Designing a minibinder against an EfeO-type cupredoxin-like domain

How can a helical binder grip a patch of loops where oily methionine, phenylalanine and proline side chains lie among polar groups? It must cover the nonpolar surface without stranding hydrogen-bonding groups away from water. Here an 84-residue minibinder faces that problem on an EfeO-type cupredoxin-like domain-containing protein from Acidobacteriota. All structures and binding effects are computed estimates that experiments would have to confirm.

Target sequence, possibly one domain of the protein: MGLVAVERPKPKTHTVIIEGMRFQPESLTVARGDTIVWVNKDMFPHTATSEGGRFDSQSIQAEKSWTFTAGKKGEFAYTCTFHPTMKAVLYVK

Starting binder: QNKFSERFVDELNIQAMDMLEHGQSERQVEKFLDVVLDEVFGGDRREFREFLEEAVERLEREYRERPAYRKLRRILEDAIRRLQ

Backbone model:
Amino acid sequence: MGLVAVERPKPKTHTVIIEGMRFQPESLTVARGDTIVWVNKDMFPHTATSEGGRFDSQSIQAEKSWTFTAGKKGEFAYTCTFHPTMKAVLYVK
Amino acid sequence: QNKFSERFVDELNIQAMDMLEHGQSERQVEKFLDVVLDEVFGGDRREFREFLEEAVERLEREYRERPAYRKLRRILEDAIRRLQ
Repeated sequence: MGLVAVERPKPKTHTVIIEGMRFQPESLTVARGDTIVWVNKDMFPHTATSEGGRFDSQSIQAEKSWTFTAGKKGEFAYTCTFHPTMKAVLYVK
Repeated sequence: QNKFSERFVDELNIQAMDMLEHGQSERQVEKFLDVVLDEVFGGDRREFREFLEEAVERLEREYRERPAYRKLRRILEDAIRRLQ
């Protein structure tokens, strides 16, 4: 019995809310090809900036968003460069 | 008398003090203020100066006990002078 080819899942969109100087959720697992949208609900700018440079939103203005398509598997810790207490991790499987 | 809501003014002071209290430098706070001027106030130097004046007033009234109080007060006052 040969294996039946499994249909690849359709790309999904995930949302991370930036509010109260926090990323919500702080831990997010996505698949390659998925998109992530960071929505800044604080009144002041923030960034989503990965260690190692995989992604850097630059400033995300208040009430604006930034979108990233996950292209490489891995674990990508990130923070807001203005507020080092704002820590999160993106897992791309 | 006050042009900006207390919540909006307080949030600037809170975020800037958090930066200083968690190891960010004066230069990093100044860069943050530059981004706020550009992105929140559309580069309007007079409006931003007025906002920072209210921030200093609230900082002195409500936040004197915070570790970053003196440093933030100086940073904001310097920024106000540069905006005149």

Every substitution is in the binder. Each trial modifies the running best, initially the starting binder, and is compared with it.

1. In helix 1, Phe8 and Glu11 lie against the target's Met43 and Phe44, with Glu11 near its like-charged Asp42, while Leu12 also touches Phe44. Is a gain, a loss or no change predicted from F8T, E11D and L12F? A loss. The new residues keep those nonpolar contacts, but the binder's Phe32 and Phe51 lose the target's Phe44. The bulkier Phe12 may crowd them away.

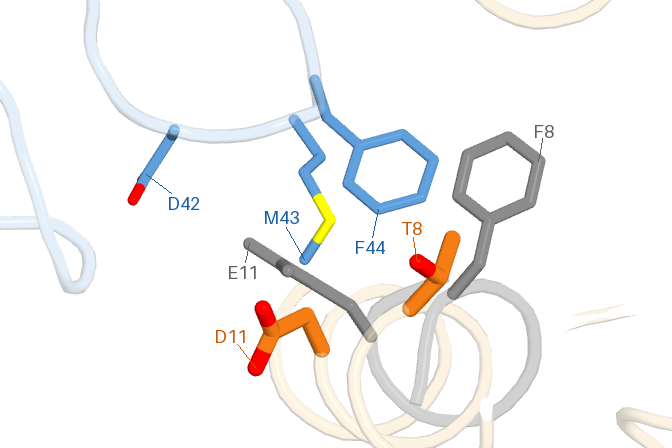
E11D and F8T beside the target's Asp42, Met43 and Phe44, with old side chains gray, new ones orange and target residues blue. Throughout, dashed lines are the polar contacts of just the one model drawn; the discussion ignores those that don't recur across predictions.

2. Phe8 rests on the target's Met43 and Phe44, and Met19 on its Phe82 and His83. Gln24, in a binder loop, touches the target's Pro84 and hydrogen-bonds to its backbone at Thr81 and Phe82. Is any binding benefit expected from F8L, M19Q and Q24F? None; they are a large predicted liability. The model finds no reliable bound arrangement. Possibly it matters that phenylalanine cannot make glutamine's hydrogen bonds.

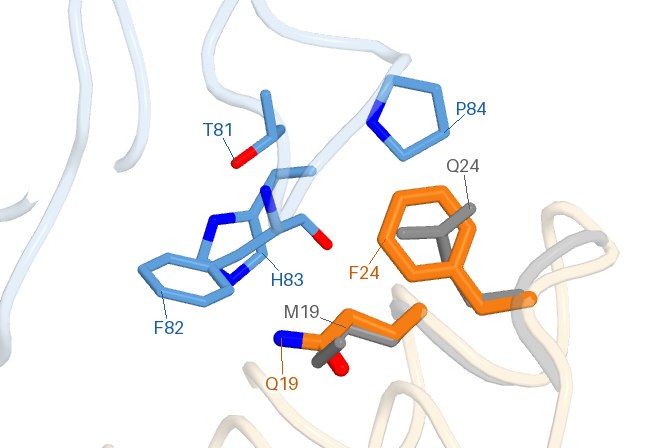
Overlay of Q24F and M19Q near the target's Thr81, Phe82, His83 and Pro84.

3. Phe8 and Glu11 still cover the target's Met43 and Phe44, and Gln24 still bonds to its backbone. Briefly, what are F8M, E11M and Q24M predicted to do to binding? Impair it. Met8 keeps both partners, but Met11 loses the target's Met43, and Met24 meets its Phe82 and Pro84 without hydrogen bonding. Extra nonpolar surface seems a poor exchange for those bonds.

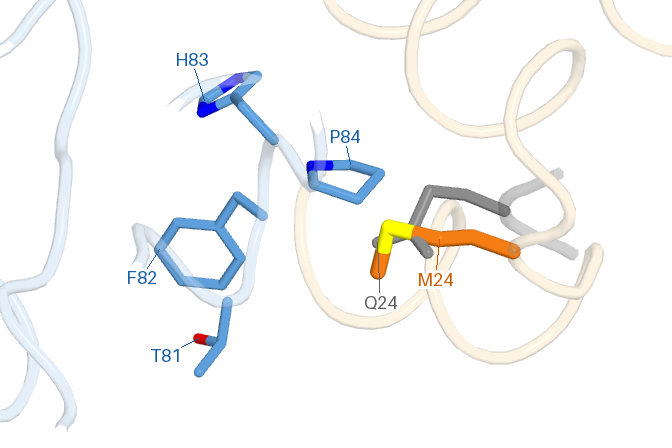
Q24M beside the target's Thr81, Phe82, His83 and Pro84.

4. Gln28 in helix 2, like Ala68 and Arg82 in helix 4, has no lasting contact with the target. Would Q28I, A68G and R82E make a better or a worse binder? A better one, by prediction, and this becomes the running best. Ile28 reaches the target's Pro84, while Gly68 and Glu82 stay off the interface. Gln24 picks up the target's Thr85 but loses its bond to the Phe82 backbone. Isoleucine against a proline ring plausibly helps, though its share is not isolated.

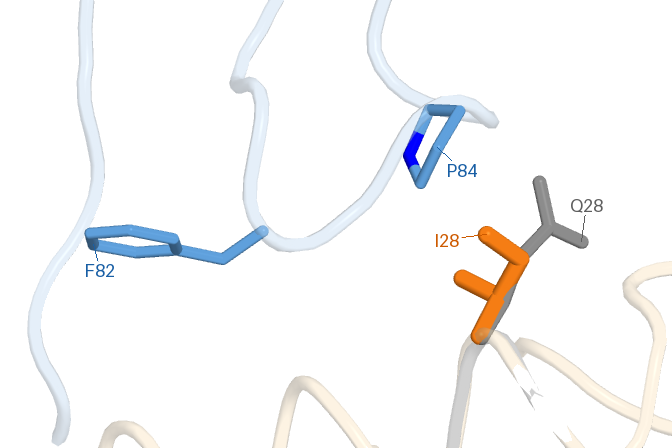
Overlay of Q28I near the target's Phe82 and Pro84.

5. Phe8 touches the target's Met43 and Phe44, Gln24 its Pro84 and Thr85, and Val35 in helix 2 its Phe82. Is the F8N, Q24Y, V35F variant predicted to bind more tightly than the running best? No, far less tightly. Its placement is too uncertain to read contacts from. Asparagine may suit the oily patch poorly, and the added rings may not fit.

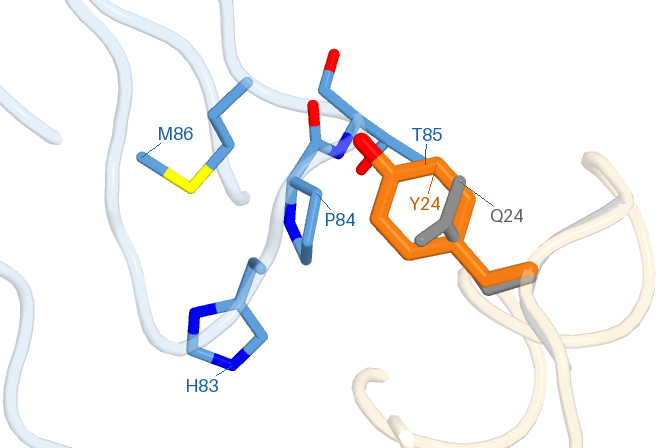
Overlay of Q24Y near the target's His83, Pro84, Thr85 and Met86.

6. Ile14 has no steady partner. Gln15 lies against the target's Met21 and Phe44 and hydrogen-bonds to its His83, while Ile28 touches its Pro84. Do I14Y, Q15M and I28E bring a predicted gain, loss or no change? A large loss. Tyr14 only grazes the target's Met21, Met15 keeps the packing without the hydrogen bond, and Glu28 leaves Pro84. Giving up both a polar anchor and a nonpolar contact probably explains it.

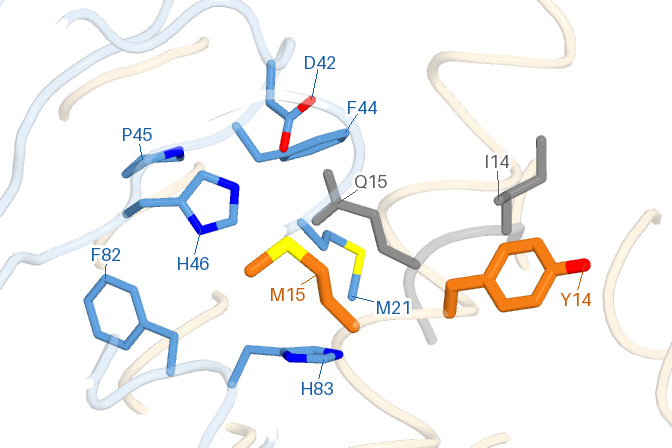
Q15M and I14Y near the target's Met21, Phe44 and His83.

7. Arg7 touches the target's Met43, Ile28 its Pro84, and Phe32 its Phe44 and His83. Does the model show any binding benefit from R7P, I28R and F32E? None, and the predicted cost is large. The binder shifts: Pro7 loses contact, Arg28 meets the target's Phe82, and Glu32 lies against its Phe44 and Pro45. Gln15 trades its bond to the target's His83 for one to His46. A carboxylate among nonpolar rings is probably costly, and proline may distort helix 1.

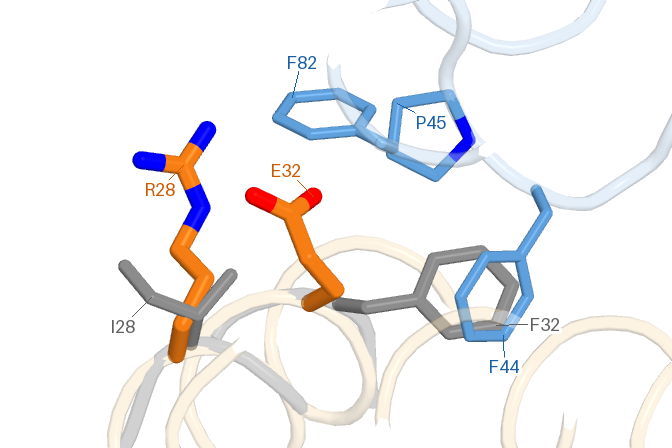
Overlay of F32E and I28R near the target's Phe44, Pro45 and Phe82.

8. Gln24 lies on the target's Pro84 and Thr85, Val35 touches its Phe82, and Glu65 sits in a loop without steady target contact. In brief, how should Q24M, V35M and E65D affect binding? They are predicted to impair it severely. Met24 keeps the same partners, Met35 adds the target's Pro45, and Asp65 remains uninvolved. These contacts do not explain the drop.

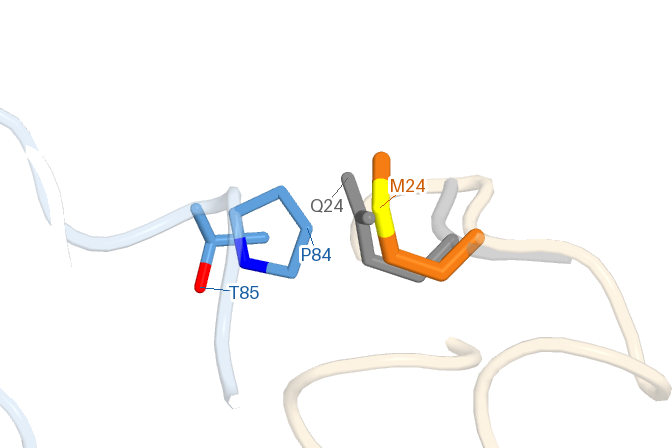
Q24M beside the target's Pro84 and Thr85.

9. In helix 1, Ala16 makes no steady target contact and His22 just brushes the target's Thr85. Do A16L and H22N turn this into a better or a worse binder? A better binder in the model, and both are carried forward. Neither position changes its contacts, but Glu11 now touches the target's Asp42 and hydrogen-bonds to its Met43 backbone, and Phe32 gains its Pro45. The effect looks indirect, perhaps from leucine settling the helices together.

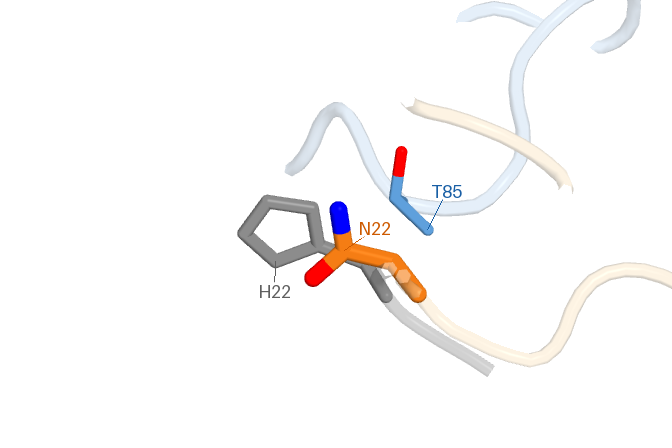
H22N beside the target's Thr85.

10. Met19 touches the target's His83, Glu39 in helix 2 hydrogen-bonds to its Ser59, and Phe51 in helix 3 meets its Phe44. Does the M19I, E39R, F51Y variant bind more tightly than the running best? No, much less tightly by prediction. No dependable complex emerges. Reversing the charge at position 39 may break the link to serine, though either other substitution could be responsible.

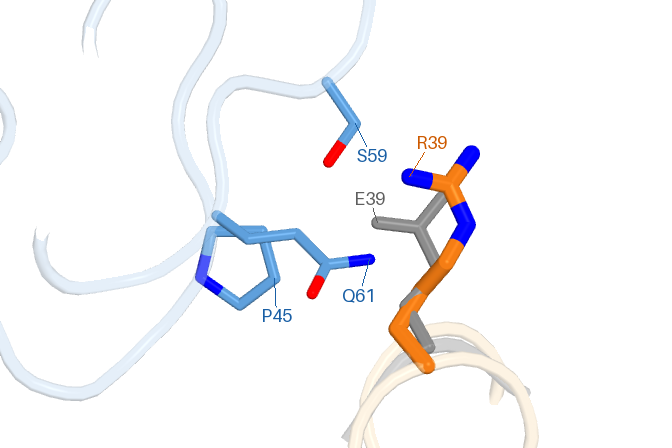
Overlay of E39R near the target's Pro45, Ser59 and Gln61.

11. Arg7 touches the target's Met43, Glu11 bonds to that residue's backbone while contacting Asp42 and Phe44, and Gln24 rests on the target's Pro84 and Thr85. Should we expect gain, loss or no change from R7T, E11S and Q24W? A large predicted loss. The binder cannot be placed with confidence. Threonine and serine may fall short of the target, while tryptophan may overfill its spot.

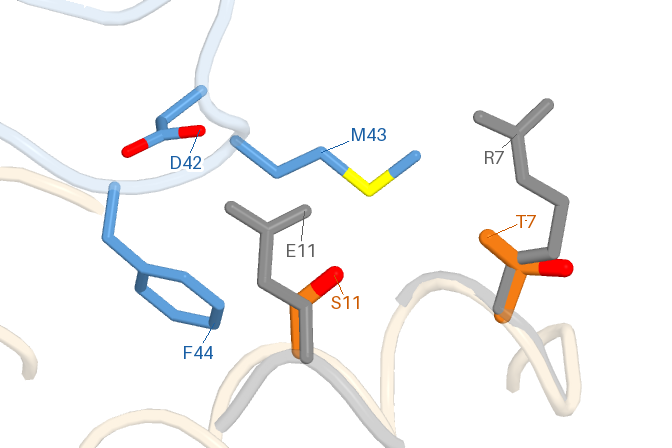
Overlay of E11S and R7T near the target's Asp42, Met43 and Phe44.

12. Glu11 hydrogen-bonds to the target's Met43 backbone and Glu39 to its Ser59, while Gln24 touches its Pro84 and Thr85. Is there any predicted benefit from E11L, Q24E and E39I? None; binding is expected to suffer greatly. The docking is again uncertain. Leucine and isoleucine side chains cannot hydrogen-bond, so both glutamate links are presumably forfeited.

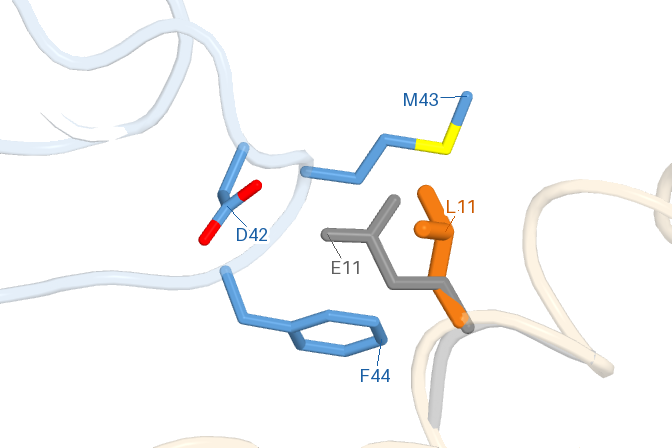
Overlay of E11L near the target's Asp42, Met43 and Phe44.

13. Glu11 and Glu39 hold those same hydrogen bonds, and Asp18 lightly touches the target's Met21. Briefly, what do E11T, D18G and E39D do to predicted binding? They impair it greatly, leaving no trustworthy bound structure. Threonine and aspartate are polar but may lack glutamate's reach, and glycine tends to loosen a helix.

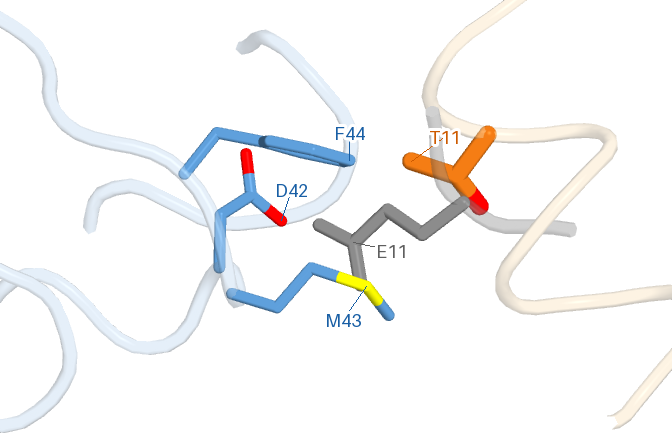
E11T with the target's Asp42, Met43 and Phe44.

14. Phe8 covers the target's Met43 and Phe44, Leu12 its Phe44, and Gln24 its Pro84 and Thr85. Would you judge the binder better or worse with F8M, L12G and Q24E? Worse, according to the prediction. Met8 keeps its partners and Glu24 adds hydrogen bonds to the target's Thr85, but Gly12 hardly reaches Phe44. Gln15 also switches its bond from the target's His83 to Asp42. The gap left by leucine probably outweighs the new bonds.

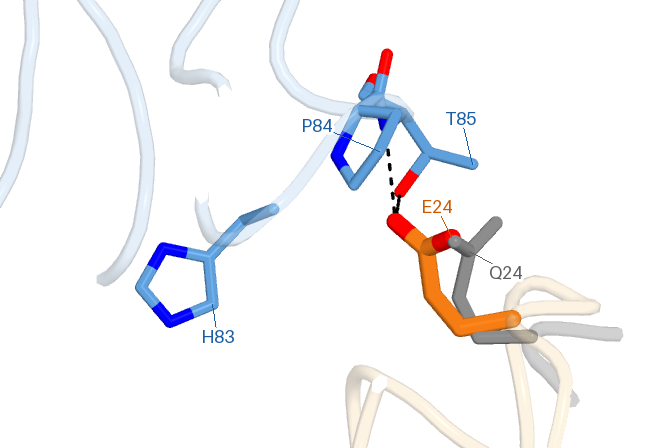
Q24E beside the target's His83, Pro84 and Thr85.

15. Glu11, Leu12 and Val36 all touch the target's Phe44, and Glu11 also bonds to its Met43 backbone. Is the E11L, L12K, V36I variant expected to bind more tightly than the running best? No, far less tightly. The model settles on no convincing arrangement. Lysine would bring a charge against the aromatic ring, a likely penalty on top of losing glutamate's bond.

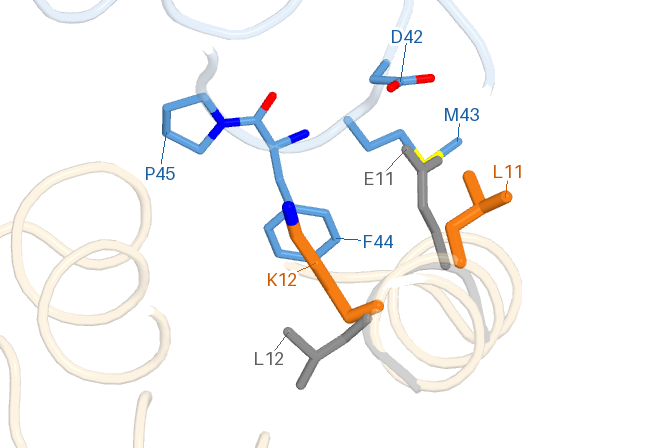
Overlay of E11L and L12K near the target's Asp42, Met43, Phe44 and Pro45.

16. Phe8 lies on the target's Met43 and Phe44, Phe32 sits among its Phe44, Pro45, Phe82 and His83, and Arg58 in helix 3 has no steady partner. Is the predicted result of F8M, F32Y and R58Y a gain, a loss or no change? A gain, and the substitutions are kept. Met8 retains its contacts and Tyr58 stays off the interface. Tyr32 gives up the target's Phe44, keeps the rest and hydrogen-bonds to its Pro45 backbone, while Asp18 gains a bond to its Thr85. The added hydroxyl is a plausible cause, though it is never tested alone.

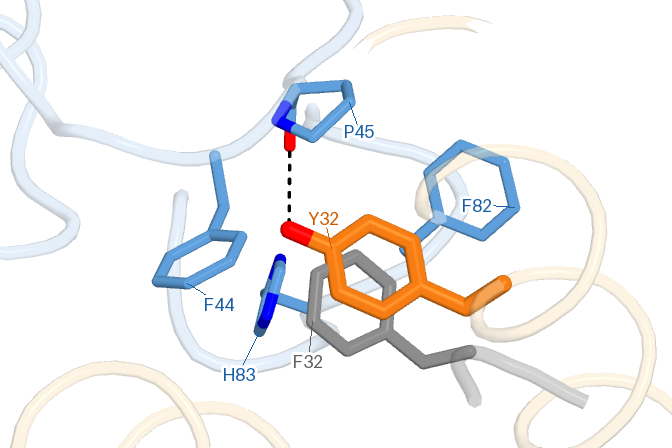
F32Y among the target's Phe44, Pro45, Phe82 and His83.

The best design overall comes from trial 16 and carries F8M, A16L, H22N, Q28I, F32Y, R58Y, A68G and R82E. It is predicted to bind far better than the starting binder, with a confidently modelled interface.

Final binder: QNKFSERMVDELNIQLMDMLENGQSERIVEKYLDVVLDEVFGGDRREFREFLEEAVEYLEREYRERPGYRKLRRILEDAIRELQ

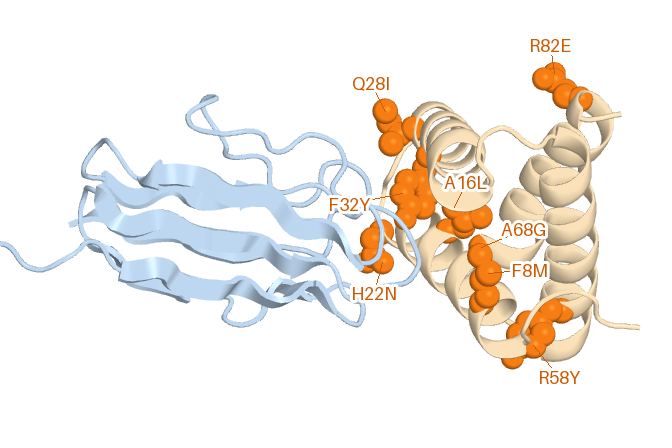
The whole final complex, with the target pale blue, the binder pale orange and side chains that differ from the start as orange spheres.

What does this target want? Since substitutions always come in groups, preferences at single positions are inferences. The predictions favor nonpolar cover for the target's Met43 and Phe44: methionine or phenylalanine at binder position 8, with Leu12, Val36 and Phe51 around Phe44. Near the target's Phe82, His83 and Pro84 they favor the binder's Met19, Ile28 and an aromatic ring at 32, with tyrosine also bonding to the Pro45 backbone.

They also favor polar side chains with enough reach: Gln15 for the target's His83, Gln24 for its backbone at Thr81 and Phe82, and Glu39 for its Ser59. Every variant replacing these fares worse in the model, as does every one replacing Glu11, despite its closeness to the target's Asp42. The predictions argue against charges at binder positions 12, 28 and 32, glycine or proline along the contact helix, bulky rings at 24 and trading hydrogen bonds for oily surface.